The starting design is a nanobody modelled against a helical surface and the adjoining C-terminal tail of YfiL, an uncharacterized Escherichia coli protein.

Target sequence: MMKKFIAPLLALLVSGCQIDPYTHAPTLTSTDWYDVGMEDAISGSAIKDDDAFSDSQADRGLYLKGYAEGQKKTCQTDFTYARGLSGKSFPASCNNVENASQLHEVWQKGADENASTIRLN

Starting nanobody: QVQLVESGGGLVQPGGSLRLSCAASGFLVEDNLMIWVRQAPGKGPEWIAYIVGDETSIRDDSTKGRFTISRDNAKNTLYLQMTSLKPEDTALYYCARISFTGGVKAYRGPGTQVTVSS

Predicted structure:
């Protein structure tokens, strides 16, 4: 189950970055890699190559944490069925999860329904 | 236990708009794959839109950008916003919940009729 996380925008405005030792840092970009990782996994993309992180182990670490969380959210039967139903490819981000075989089967059932009318009863 | 009740259909002129509702009980719409389906006279059912988690999809080859799906979790209700309606949109519209416990199963409501005619 994925729910939209509403960032506490008000907290960002109120905080005034009290712990920030430099006015141009930290920025929202230091947390963007977590969100990029999550978005990649949810969209069904493979993990980015290491050169995408400009030698930053911290950025890569945030990306992988987000990616893993995105896998948990999207590599589920209901999401993969829906992707099959809409004619989308099986998500590459779910190829190596423990239940990948089950997800492939459910995705295929959605894809079979896409070719015809949904039988509901 | 599981119940879906659609509403908001009716007779509308071409170019008009309607907002269909699907009130759910016995489960949370936010936790389930929810689908809008329509069935025109003499035709088979056609999926139109789904929502699962934060992901939505519209069947663009049929709706041509005129429909939007959403939900209100506080009311446990699914919506289909339809605009620029055309006579070919005339159909019985119903929502469905797809369950994956013990196989793939669909639960639907009785539907709400949409008739687009001048």

All structures and binding changes described here are computational predictions, not laboratory measurements. Numbering is sequential along each chain and follows no antibody scheme.

The binder's CDR residues Leu33, Tyr50, Val52, Phe100 and Val104 cover the target helix from Thr77 to Ser86, while its Glu55 forms a salt bridge with target Lys88. Framework residues, including Pro45, Trp47 and Tyr94, meet the target's tail around Ile118 and Leu120.

## Design 1: L33Y

Leu33, in CDR1, rests against target Tyr81 and Ala82. With L33Y in place, predicted binding is far weaker than for the starting design, which remains the baseline. No reliable pose emerges, suggesting that this spot on the helix cannot accommodate a bulky phenol ring.

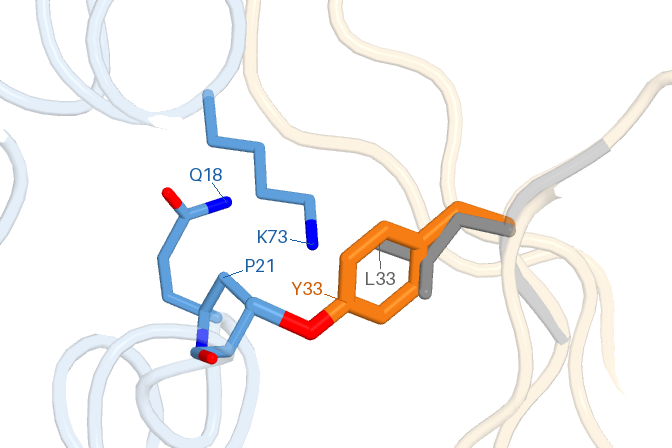
L33Y with the baseline overlaid on the new pose, showing the old side chain in gray, the new in orange, and target Gln18, Pro21 and Lys73 in blue. These views use one predicted model apiece and draw its polar contacts as dashes; the description keeps to bonds found in a majority of the models.

## Design 2: S57D/T101S/K105N

Ser57, in CDR2, grazes target Ser86, while CDR3's Thr101 and Lys105 make no lasting contact. Under S57D/T101S/K105N, predicted binding is essentially unaffected, and the baseline stands. Asp57 hydrogen-bonds to target Ser86 and pairs with Lys88, but binder Glu55 loses its own bridge to that lysine. One charge pair may simply replace another.

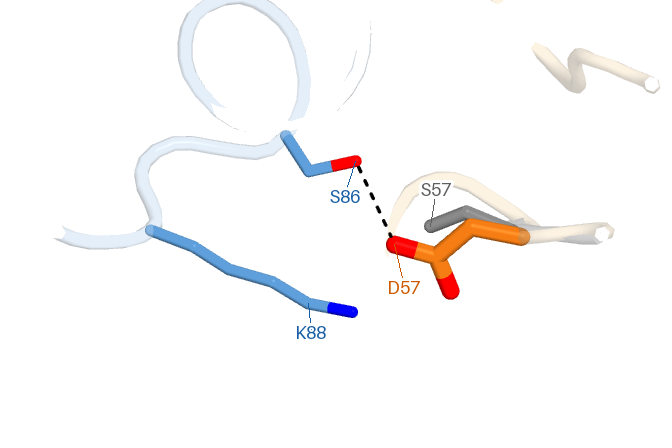
S57D with target Ser86 and Lys88.

## Design 3: Y50I

Tyr50, in CDR2, lies against target Ala82 and Ser86 and hydrogen-bonds to both. Predicted affinity is roughly retained after Y50I, which is not adopted. Ile50 contacts target Leu85 and Ser86 without those bonds, and the binder's Glu55 salt bridge disappears. New hydrogen bonds from binder Trp47 to target Leu85 and Asn114 may compensate.

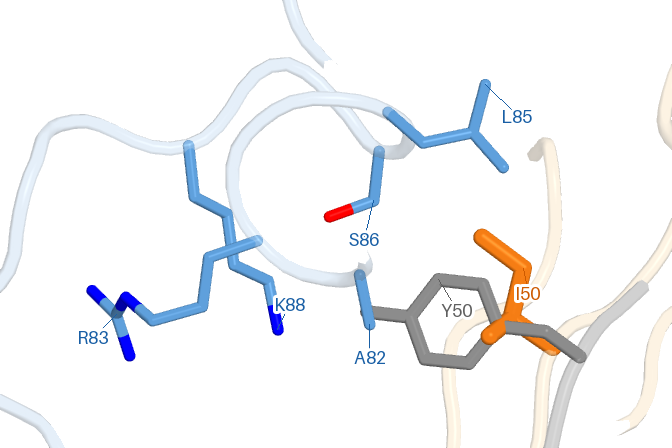
Y50I with target Ala82, Leu85 and Ser86.

## Design 4: F100H

Phe100, in CDR3, nestles among target Thr77, Asp78, Tyr81 and Val106. With F100H, modelled binding is much weaker than the baseline's, and the mutation is dropped. The binder cannot be placed with confidence. Histidine, smaller and more polar, is probably a poor match for the hydrophobic surface of the target's tyrosine and valine.

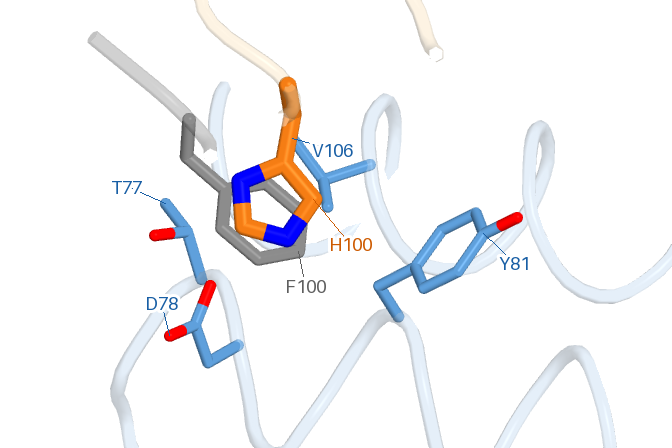
F100H with target Thr77, Asp78, Tyr81 and Val106.

## Design 5: L28D/E30S/G102D

Leu28 and Glu30 in CDR1 and Gly102 in CDR3 have no consistent partner on the target. For L28D/E30S/G102D, predicted binding improves, and this design becomes the baseline. The new residues make no stable contact either, and binder Arg108 leaves target Leu120, so the contacts do not explain the gain.

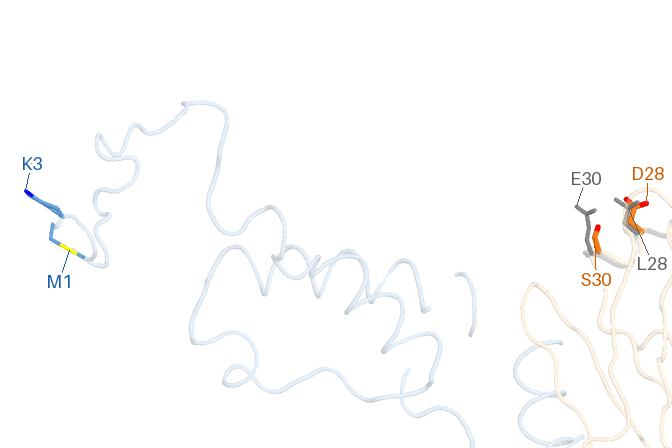
E30S and L28D with target Met1 and Lys3.

## Design 6: V52L

Val52, in CDR2, sits against target Asp78 and Phe79. Computed affinity diminishes with V52L, so valine stays. Leucine keeps both partners, but binder Tyr50 loses its hold on target Ser86, and binder Pro45 shifts along the tail. The longer side chain may nudge the neighbouring interface out of register.

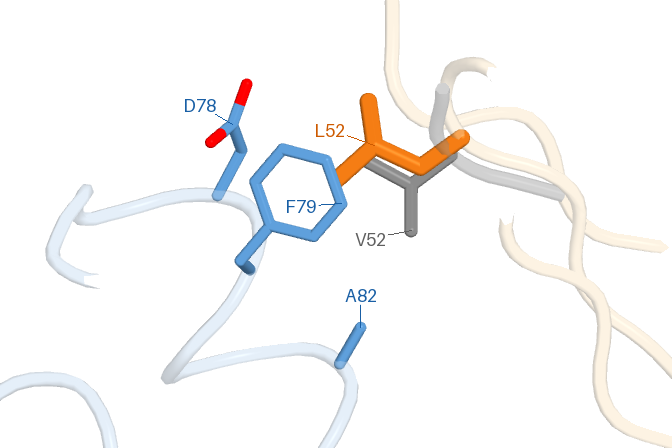
V52L with target Asp78, Phe79 and Ala82.

## Design 7: S57T/S99V/A106E

On the binder, Ser57 brushes target Ser86, Ser99 has no regular contact, and Ala106 touches target Leu120. With S57T/S99V/A106E in place, binding is predicted to be far weaker, and the baseline is kept. No dependable pose is found. A carboxylate beside the target's hydrophobic Leu120 is a plausible cause, although the three mutations cannot be separated.

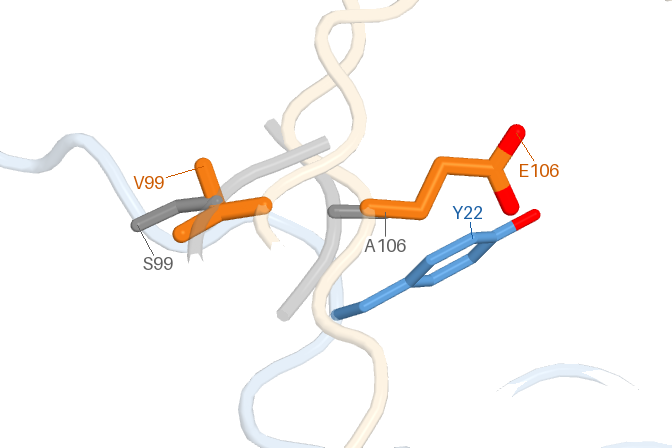
A106E and S99V with target Tyr22, the baseline overlaid on the new pose.

## Design 8: V52M

V52M again replaces the binder valine touching target Asp78 and Phe79. Predicted binding suffers, and the baseline holds. Methionine reaches the same two residues, but binder Leu33 loses packing against target Ala82, as do binder Trp47 and Tyr50 against Ser86. Leucine and methionine are both hydrophobic, so valine's advantage probably lies in its compact shape.

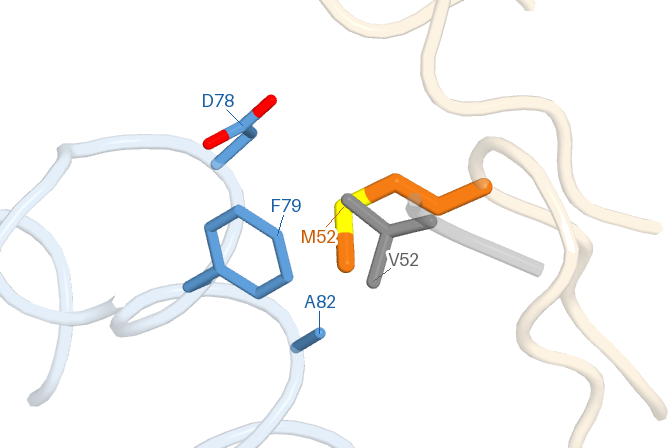
V52M with target Asp78, Phe79 and Ala82.

## Design 9: F100Q/V104W

Binder Phe100 occupies the patch around target Tyr81 and Val106, while Val104, also in CDR3, touches target Tyr81 and Lys109. Expected affinity falls below the baseline's with F100Q/V104W, and the pair is discarded. The pose changes: Trp104 takes over the phenylalanine's former partners, and Gln100 hydrogen-bonds to target Asp78. The patch seems to attract an aromatic ring, but supplying one from another position may compromise the overall fit.

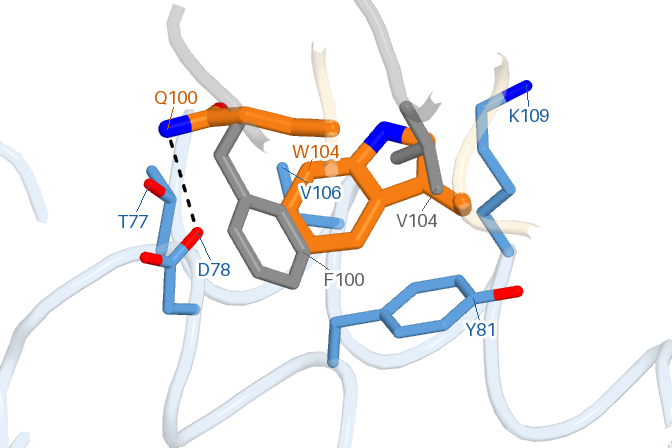
V104W and F100Q with target Thr77, Asp78, Tyr81, Val106 and Lys109.

## Design 10: V104E/A106T

In CDR3, Val104 contacts target Tyr81 and Lys109, and Ala106 contacts target Leu120. With V104E/A106T, predicted binding is stronger, and both mutations enter the baseline. Glu104 still lies along target Lys109 and now forms a salt bridge with it. Thr106 preserves the leucine contact and adds a hydrogen bond to the backbone of target Asn121. Each adds a polar interaction to existing packing, so either or both could account for the gain.

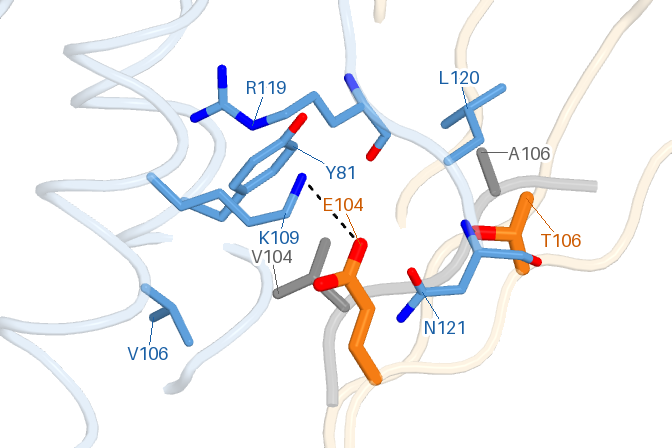
V104E/A106T with target Tyr81, Lys109, Leu120 and Asn121.

## Design 11: Y50Q/F100K

Binder Tyr50 hydrogen-bonds to target Ala82 and Ser86, and binder Phe100 leans on target Thr77, Tyr81 and Val106. In the case of Y50Q/F100K, modelled binding suffers severely, and neither mutation is kept. No credible pose remains. Two rings are lost together, but the histidine result suggests that charged lysine on the hydrophobic patch could be enough to explain this.

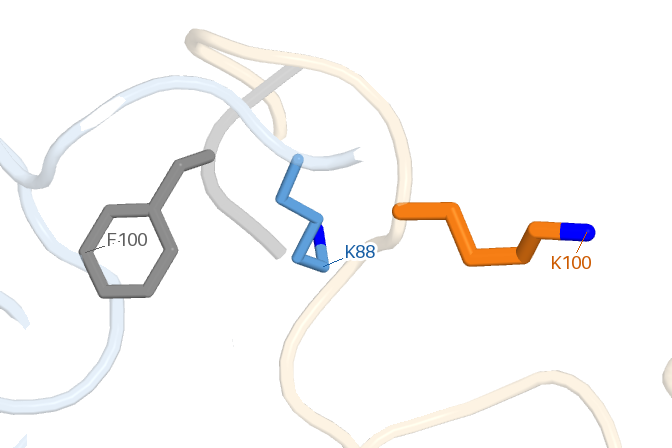
F100K with target Lys88, the baseline overlaid on the new pose.

## Design 12: E55Y

Glu55, in CDR2, pairs with target Lys88. Predicted affinity is greatly diminished by E55Y, leaving the baseline unchanged. The resulting pose is uncertain. Tyrosine cannot form the salt bridge, yet Y50I loses that bridge at no evident cost, so the ring's bulk may also matter.

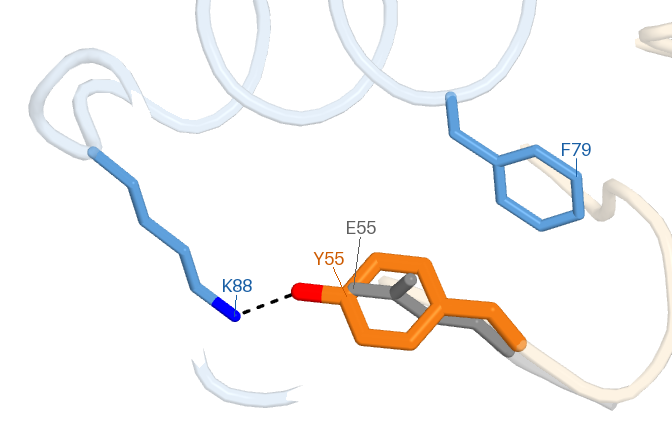
E55Y with target Phe79 and Lys88.

## Design 13: Y50T/E104A

Binder Tyr50 holds target Ala82 and Ser86, while binder Glu104 pairs with target Lys109. With Y50T/E104A in place, computed binding is far weaker, and the baseline is retained. The nanobody sits differently, with Thr50 against target Phe79 and the Ala104 backbone hydrogen-bonded to target Arg119. Removing two separate anchors probably lets it slip, though their individual shares are unknown.

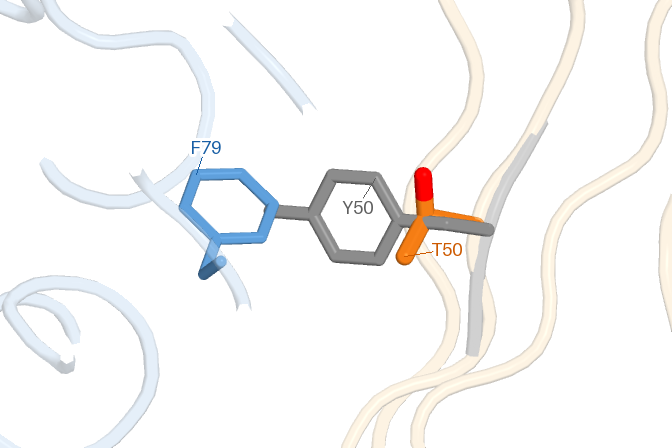
Y50T with target Phe79, the baseline overlaid on the new pose.

## Design 14: N32R

Asn32, in CDR1, makes only glancing contact with target Asp78. Following N32R, predicted binding improves, giving a new baseline. Arg32 likewise only skims the aspartate, while binder Phe100 gains contact with target Lys109. A positive charge near an acidic residue may help, but no salt bridge appears, and the contacts leave the gain largely unexplained.

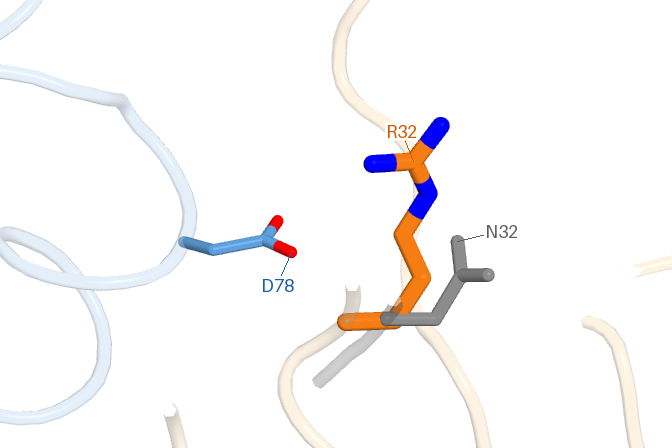
N32R with target Asp78.

## Design 15: Y50T/E104D

Binder Tyr50 now spans target Ala82, Leu85 and Ser86, and binder Glu104 bonds with target Lys109 and Asn121. Modelled affinity is reduced by Y50T/E104D, which is not carried forward. Thr50 scarcely reaches target Leu85, Asp104 has no persistent partner, and the binder's Glu55 salt bridge is lost. Aspartate preserves the charge, so reach appears to matter at position 104, although losing the tyrosine may also contribute.

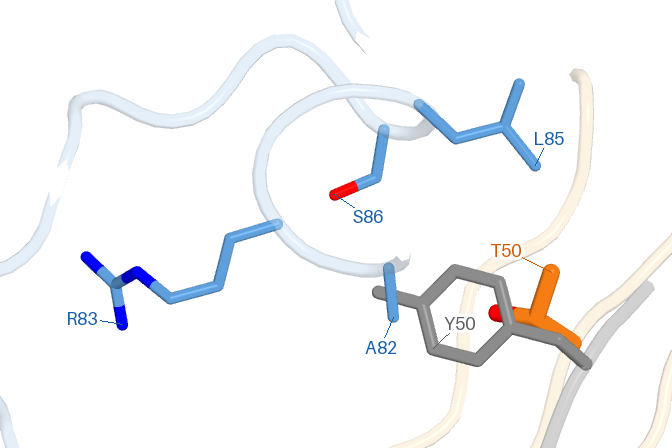
Y50T with target Ala82, Arg83, Leu85 and Ser86.

## Design 16: R32H/R59W

Binder Arg32 lightly touches target Asp78, while Arg59, in CDR2, lies against target Ala115 and hydrogen-bonds to the Ser116 backbone. With R32H/R59W, binding is expected to be far weaker than the baseline's, and the pair is set aside. In an altered pose, His32 has no settled contact and Trp59 meets target Phe79 and Lys88. Tryptophan may favor this other surface over the tail, but neither mutation is tested alone.

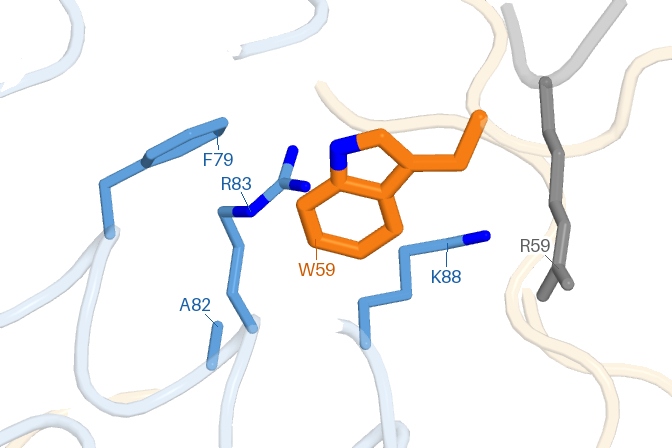
R59W with target Phe79, Ala82, Arg83 and Lys88, the baseline overlaid on the new pose.

## The final design and the target's preferences

Design 14 is the best overall, with far stronger predicted binding than the starting nanobody and a confidently modelled interface. It carries L28D/E30S/N32R/G102D/V104E/A106T.

Final sequence: QVQLVESGGGLVQPGGSLRLSCAASGFDVSDRLMIWVRQAPGKGPEWIAYIVGDETSIRDDSTKGRFTISRDNAKNTLYLQMTSLKPEDTALYYCARISFTDGEKTYRGPGTQVTVSS

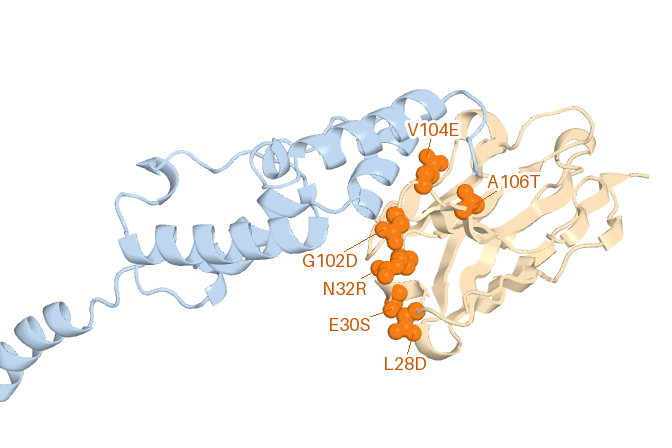
The final complex, with the target pale blue, the binder pale orange, and side chains that differ from the start as orange spheres.

The predictions favor a closely fitted hydrophobic centre on the target helix: binder Leu33 against target Tyr81 and Ala82, a compact Val52 against target Phe79, and aromatic Phe100 against target Tyr81 and Val106. Binder position 50 accepts tyrosine or, in the starting background, isoleucine. The target's tail is held by binder Pro45 at Ile118, and by binder Tyr94 and Ile98 at Leu120.

Around this centre, they favor polar binder side chains that reach their partners: Glu55 for target Lys88, Glu104 for target Lys109, and Arg59 and Thr106 for the tail's backbone. Binder Arg32 and the L28D/E30S/G102D set are also favored, for less evident reasons.

The predictions argue most directly against extra bulk at binder positions 33, 52 and 55, and against a polar replacement for Phe100. Shortening binder Glu104, or introducing threonine at 50, tryptophan at 59 or glutamate at 106, also looks unfavorable, although that evidence comes only from combined mutations.